# Design review: a minibinder against an Mrr-like N-terminal domain

## The starting design

The target is a bacterial restriction system protein containing an Mrr-like N-terminal domain, and the sequence used may cover only one domain. All structures and binding effects here are inferred by computation, not observed.

Target sequence: MYPAYEEIQKPFLKEIIRRGGRTRPSDRNENGLSMYDALADYFNLSKEAREMTIYENGKARFKWHNMVRWVRNDCRKNGYLVSPSRHGIWEISEYGKRICK

Starting minibinder, 94 residues: SEEEVEQLLDQVESAIQQDQEVGEQMGDDPQQMAQSLQQIGQLLQQMEQLFQQLEQLPIEDPELQEKYKEYLTMFQDSQSAFKDDLEKLKKALQ

Predicted starting complex, target first:
């Protein structure tokens, strides 16, 4: 149903590249899609998978959004994203561009 | 205990996710920025208190040690971003 975390990493970085290397996750691409929706389309996630929620400290979150955020966190840890950055800005580093080729 | 460490790290993780969600919705509108930064400031205070509690507990499990280090880095990165975003808000209100 969901891709493995490792499978999300390159499509995630490539979508940032398509957007010019820097995006907010809520920014809409040329097809009107957020980062979350663009990646969901790439993996052909069902409506059920996109809407599945998890519960943390009394707050419901979409599981898919949570998974993408952790992929982003891993990418940042590995040096594929510019860090530190302003809140809500996802920007690919030069190293991140290289691992996508 | 290891159980206490895990529970505190789960609370840090939840605060990190909330911080990121608020940051994702932060646009360039000064009023919206101010509200988002107020929320992020409260989350940073919460995380600071959680890290103060974690510092008082031995963490012997290597996986928990790595999680602690990762979350501490994310907390410190958010503190840096918070200062930068406050400067942007201050200029926008001039």
């Amino acid at each position: 149903m969901y891709p493995a975390y490792e499978e999300i990493q390159k499509p995630f970085l490539k979508e940032i590249i398509r957007r010019g290397g820097r995006t907010r996750p809520s920014d809409r691409n040329e097809n009107g899609l957020s980062m979350y929706d663009a990646l969901a389309d790439y993996f052909n996630l069902s409506k059920e998978a996109r809407e599945m929620t998890i519960y943390e400290n009394g707050k419901a979150r979409f599981k898919w959004h949570n998974m993408v955020r952790w992929v982003r966190n891993d990418c940042r840890k590995n040096g594929y994203l510019v860090s530190p950055s302003r809140h809500g800005i996802w920007e690919i580093s030069e190293y991140g561009k290289r691992i996508c080729k | 205990s290891e159980e206490e460490v895990e529970q505190l790290l789960d609370q840090v993780e939840s605060a990190i996710q909330q911080d990121q969600e608020v940051g994702e919705q932060m646009g360039d509108d000064p009023q919206q920025m101010a509200q988002s930064l107020q929320q992020i400031g409260q989350l940073l205070q919460q995380m600071e208190q959680l890290f103060q509690q974690l510092e008082q507990l031995p963490i012997e499990d290597p996986e928990l040690q790595e999680k602690y280090k990762e979350y501490l880095t994310m907390f410190q990165d958010s503190q840096s971003a918070f200062k930068d975003d406050l400067e942007k808000l201050k200029k926008a209100l001039q």

The binder faces the target mainly with helices 1 and 3. On helix 1, E21 and E24 form salt bridges in the basic patch of target R61 and R69. Binder E13, Q17, Y71 and M74 gather around target W70. Farther along helix 3, D77 pairs with target R76, while A81 and D85 meet the target loop carrying R86 and H87. From helix 2, binder I40 also rests against that histidine.

## Around the target's H87

The replacement D85N is predicted to bind more weakly than the starting design. The aspartate forms a salt bridge with target R86 and hydrogen bonds with target H87, including its backbone, whereas asparagine only grazes both residues. Since the side chains are nearly the same size, the negative charge probably matters.

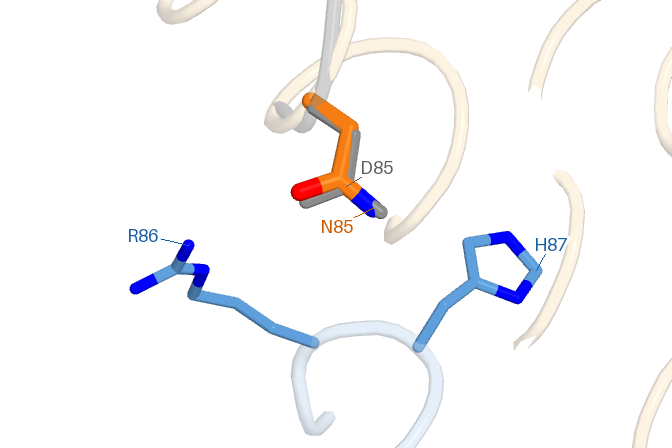
D85N beside target R86 and H87, with the old side chain in gray, the new one in orange and target residues in blue. Throughout, dashed lines are the polar contacts of just the one model drawn; only those that persist from model to model count as bonds in the text.

Q18W/I40D/A81Y is expected to reduce affinity. Binder W18 settles against target K59 and R61, and Y81 spreads over target P84, S85 and H87. However, D40 nearly loses touch with target H87, and binder S78 and D85 each give up a hydrogen bond to it. Disturbing the histidine's surroundings may outweigh the added packing.

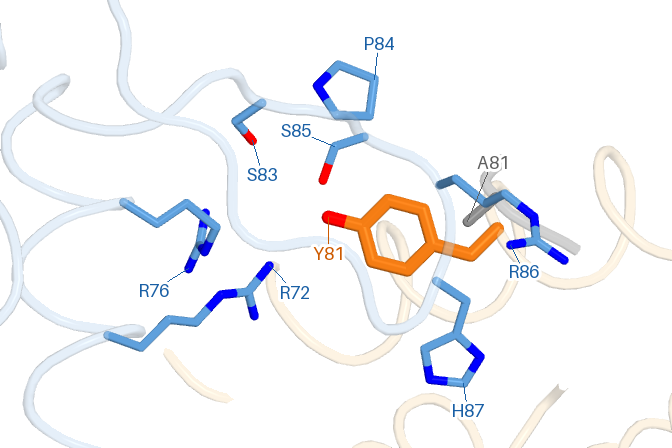
A81Y with target R72, R76 and the loop from S83 to H87.

G23Y/I40Q/D85L is predicted to be severely damaging. The variant cannot be placed reliably on the target, so there are no new contacts to interpret. Plausible causes are a bulky ring where glycine lay close to target H87 and G88, a polar residue at binder position 40, and removal of the acid that paired with target R86.

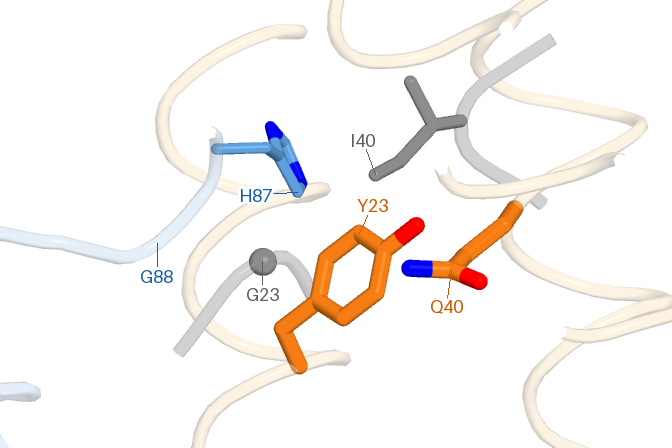
G23Y and I40Q with target H87 and G88.

## The target's helical face and neighboring loops

Q17E/D28E/T73S is predicted to bind far more tightly, and it becomes the incumbent. Binder E17 trades glutamine's hydrogen bond to target R69 for a salt bridge with R61 and a hydrogen bond to W70, despite the nearby target acid E56. Binder S73 gains a hydrogen bond to target R76, while E28 loses the salt bridges to target R24 and R86. The new polar contacts may explain the gain, but no single replacement can take the credit.

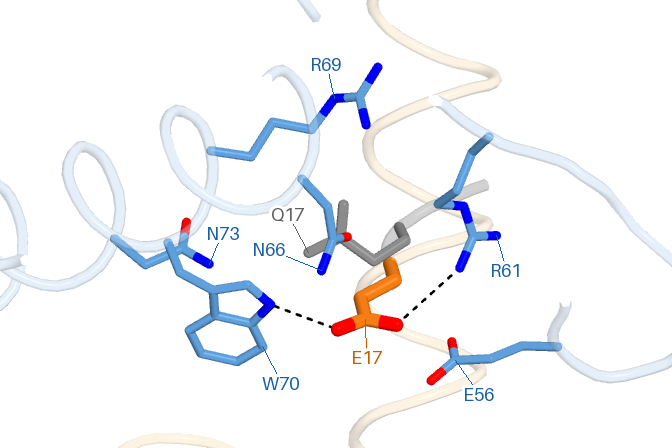
Q17E among target E56, R61, N66, R69, W70 and N73.

With G23L/I40Q/A81M, binding is predicted to be much worse than the incumbent's. Binder L23 adds no real contact, Q40 leaves target H87, and M81 only brushes the loop that alanine sat against. Hydrogen bonds to target N57, R76 and S83 also disappear, suggesting that these side chains unsettle the fit well beyond their own site.

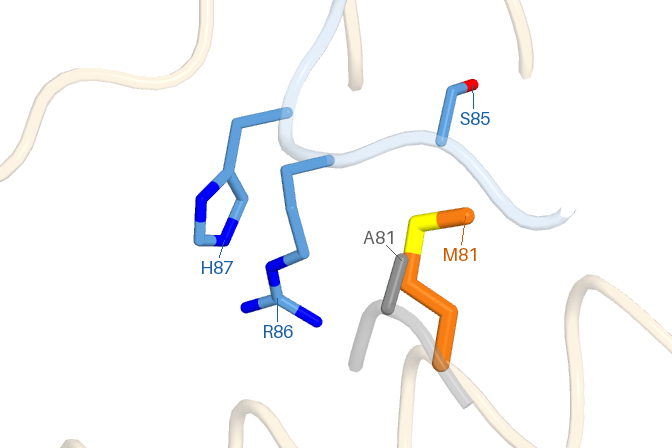
A81M beside target S85, R86 and H87.

E17Q/S73T/D84I is predicted to be tolerated, with no clear change, and the incumbent stays. Binder Q17 exchanges the salt bridge for hydrogen bonds to target N66 and R69, and T73 keeps the bond to target R76. Binder I84 lies along target P84, S85 and R86, where aspartate had no stable contact. That packing may offset losses elsewhere.

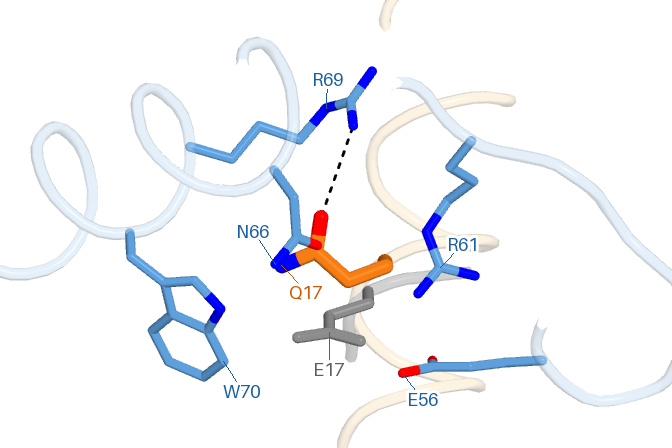
E17Q with target E56, R61, N66, R69 and W70.

E17Q/S73T/K88E is expected to reduce affinity sharply. Binder Q17 again lacks the salt bridge to target R61, and this time T73 loses target R76. Binder E88 removes a like-charge approach to target R86 but forms no salt bridge. Compared with the previous variant, the missing hydrogen bond and the absence of hydrophobic packing from binder position 84 may both matter.

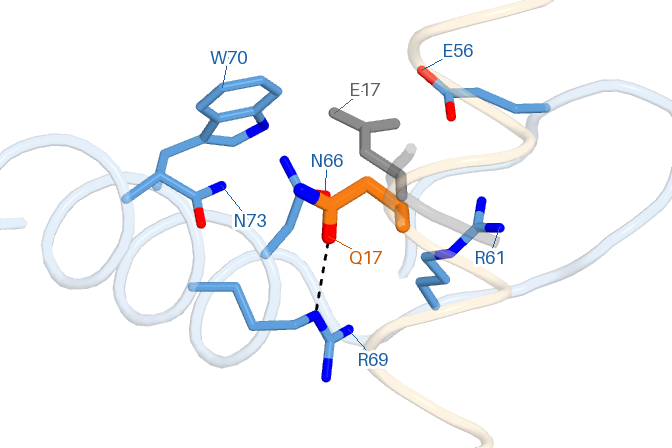
E17Q with target E56, R61, N66, R69, W70 and N73.

On its own, E70Q is predicted to be advantageous, and it is carried forward. The glutamate pairs with target K77 but also sits close to target D74. Glutamine gives up the salt bridge, stays against the lysine and hydrogen bonds to the aspartate. Relieving the repulsion appears to be worth more than the lost ion pair.

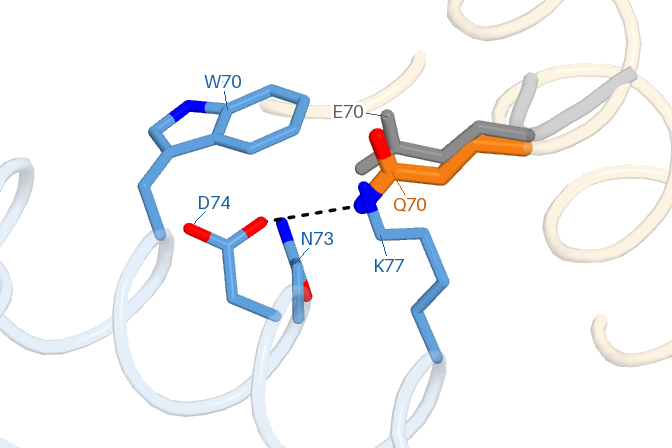
E70Q near target W70, N73, D74 and K77.

## The target's P84–H87 stretch

Weaker binding is predicted for E21F/D77S/D84L. Binder F21 leans on target R61 but cannot reproduce glutamate's salt bridges to target K59 and R61. Binder S77 holds target R76 by a hydrogen bond in place of a salt bridge, and no longer bonds to target S83. Although L84 covers target P84 and S85, this apparently does not repay the lost charge pairing.

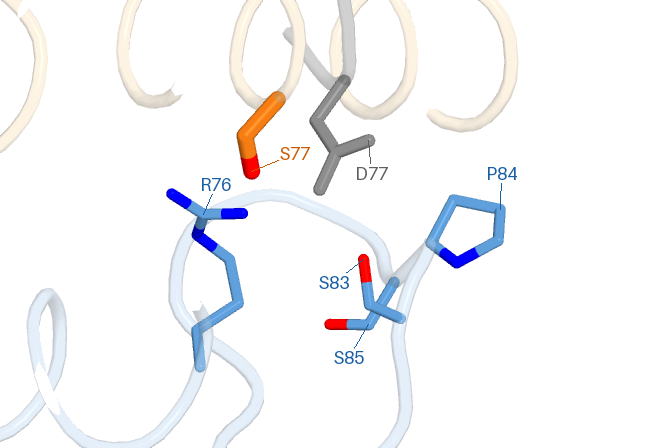
D77S with target R76, S83, P84 and S85.

E13K/D84M/K88E is expected to enhance affinity and becomes the incumbent. Binder M84 extends across target P84, S85 and R86, where aspartate reached only the arginine. Binder E88 now contacts that arginine too, and K13 lies against target W70 as glutamate did. Elsewhere, binder D19 gains a hydrogen bond to target H87, while Q70 loses its hold on target D74 and K77. A flexible hydrophobic chain and an acid plausibly suit this proline- and arginine-bearing loop, though neither is tested alone. Evidently K88E need not be harmful, despite the earlier variant that included it.

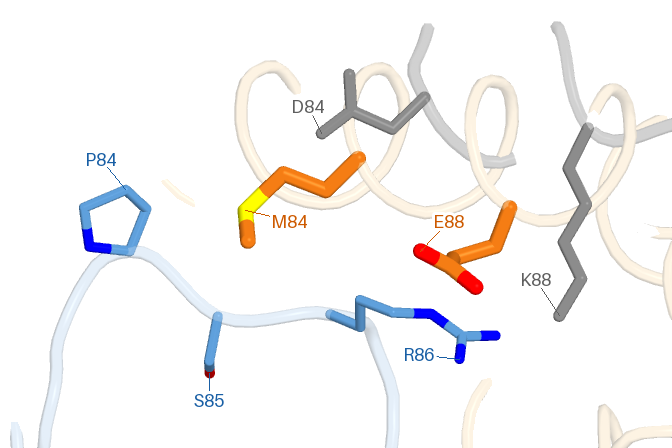
D84M and K88E beside target P84, S85 and R86.

I40E/A81G/D85N is predicted to bind far more weakly. Binder E40 keeps contact with target H87 and adds a hydrogen bond, but G81 loses alanine's packing. Binder N85 retains only a hydrogen bond to target R86, and neither it nor S78 bonds to target H87. The result agrees with D85N alone, and glycine may also loosen helix 3.

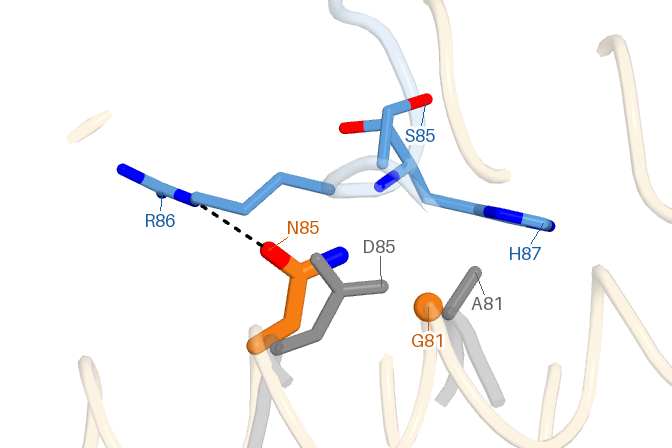
D85N and A81G with target S85, R86 and H87.

## Binder helix 1 and the adjoining loop

Predicted binding is worse for E24D/E28Q/I40Y. Binder D24 preserves the contacts with target P25, Y36 and R69, and Y40 still meets target H87. Binder Q28 loses the incumbent's salt bridge to target R24, and S78 loses its bond to target H87. Either loss could contribute, as could a poorer fit of the resized side chains.

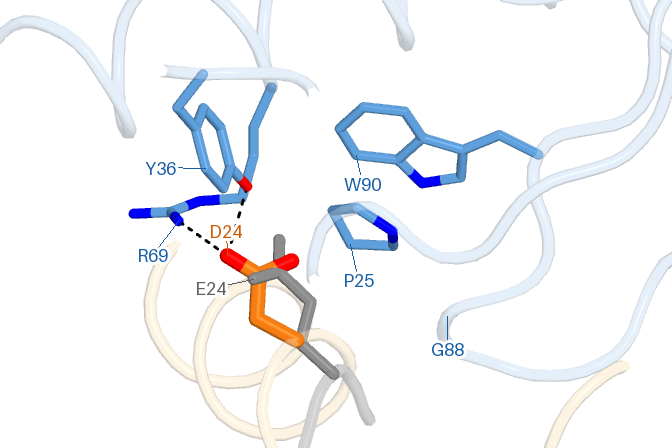
E24D among target P25, Y36, R69, G88 and W90.

The single replacement E17L is predicted to be damaging. Leucine rests against target E56 and R61 but forfeits the salt bridge to R61 and both the hydrogen bond and the packing with target W70. This site seems to prefer a side chain that can make polar bonds.

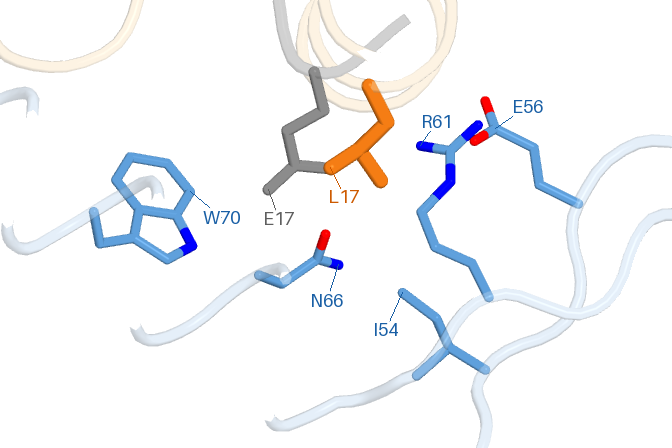
E17L with target I54, E56, R61, N66 and W70.

E28D is expected to leave affinity about the same, and it is not kept. Either acid forms a salt bridge with target R24, so this binder loop position seems indifferent to the small change in length.

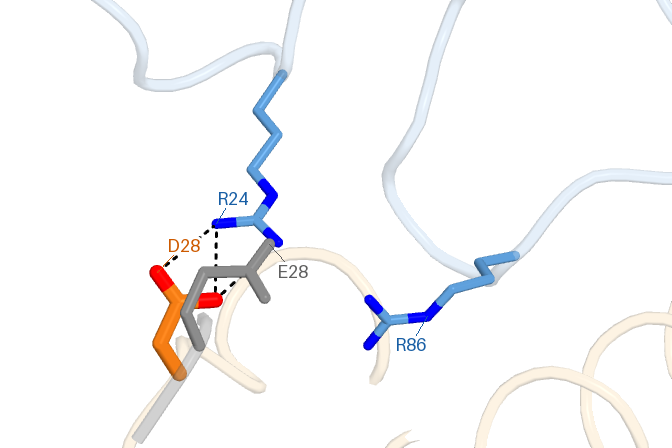
E28D near target R24 and R86.

Q20I/E21R/E88S is predicted to bind worse. Binder I20 swaps a hydrogen bond to target N73 for packing against target R69, and S88 stays on target R86 with a hydrogen bond. Binder R21 puts a positive charge beside target R61, where glutamate bridged to both R61 and R69. That reversal is the likeliest cause, although it is not isolated.

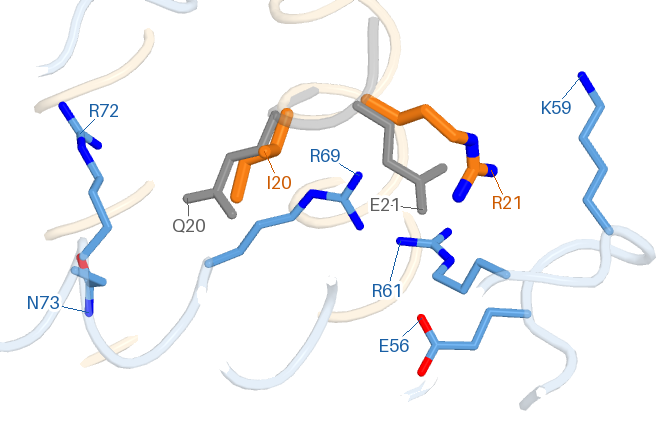
E21R and Q20I with target E56, K59, R61, R69, R72 and N73.

E3Q/E17Q/Q70D is predicted to be tolerated without clear gain, so the incumbent stands. Binder position 3 makes no lasting target contact. Binder Q17 hydrogen bonds to target E56 and N66, while D70 bonds to target N73 and pairs with K77. These contacts may compensate for the lost salt bridge to target R61, and they suggest that an acid can fit at binder position 70 if it avoids target D74.

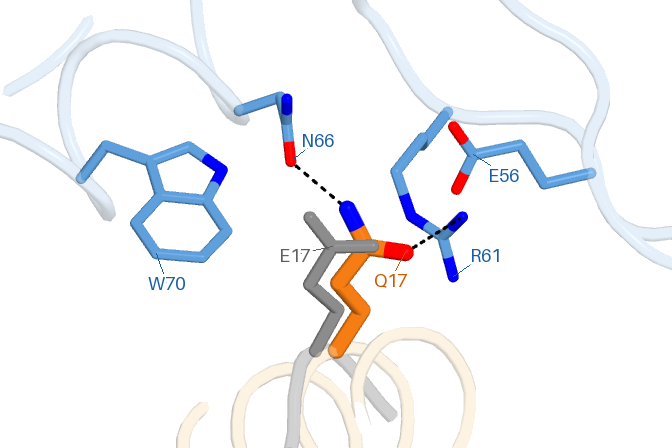
E17Q beside target E56, R61, N66 and W70.

## The whole interface

The best design carries E13K/Q17E/D28E/E70Q/T73S/D84M/K88E. It is predicted to bind far more tightly than the starting design, and its interface is modelled with confidence.

Final sequence: SEEEVEQLLDQVKSAIEQDQEVGEQMGEDPQQMAQSLQQIGQLLQQMEQLFQQLEQLPIEDPELQEKYKQYLSMFQDSQSAFKMDLEELKKALQ

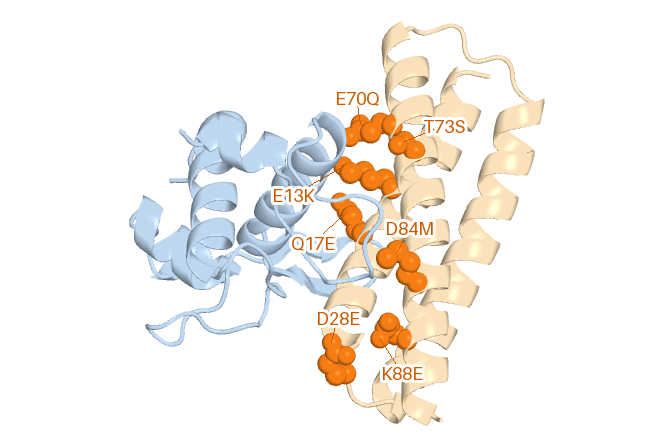
The final complex, with the target in pale blue, the binder in pale orange and side chains that differ from the start as orange spheres.

The predictions favor acids facing the target's arginines: binder E21 and E24 at the R61/R69 patch, D77 at target R76 and, with the most direct evidence, D85 at target R86. Either acid serves at binder position 28. Binder position 17 favors a polar side chain, with glutamate retained and glutamine sometimes tolerated, and position 70 favors glutamine over glutamate. Binder S73 supplies a hydrogen bond to target R76.

For packing, the favored design has binder M84 along the target's P84–R86 stretch, with I40 and a small A81 against target H87, although these positions change only in combinations. Binder Y71 and M74 cover target W70 and remain untested. The predictions argue against neutralizing binder D85, placing leucine at 17, removing the acids at 21 or 77, and remodelling positions 23, 40 and 81 around the target's histidine.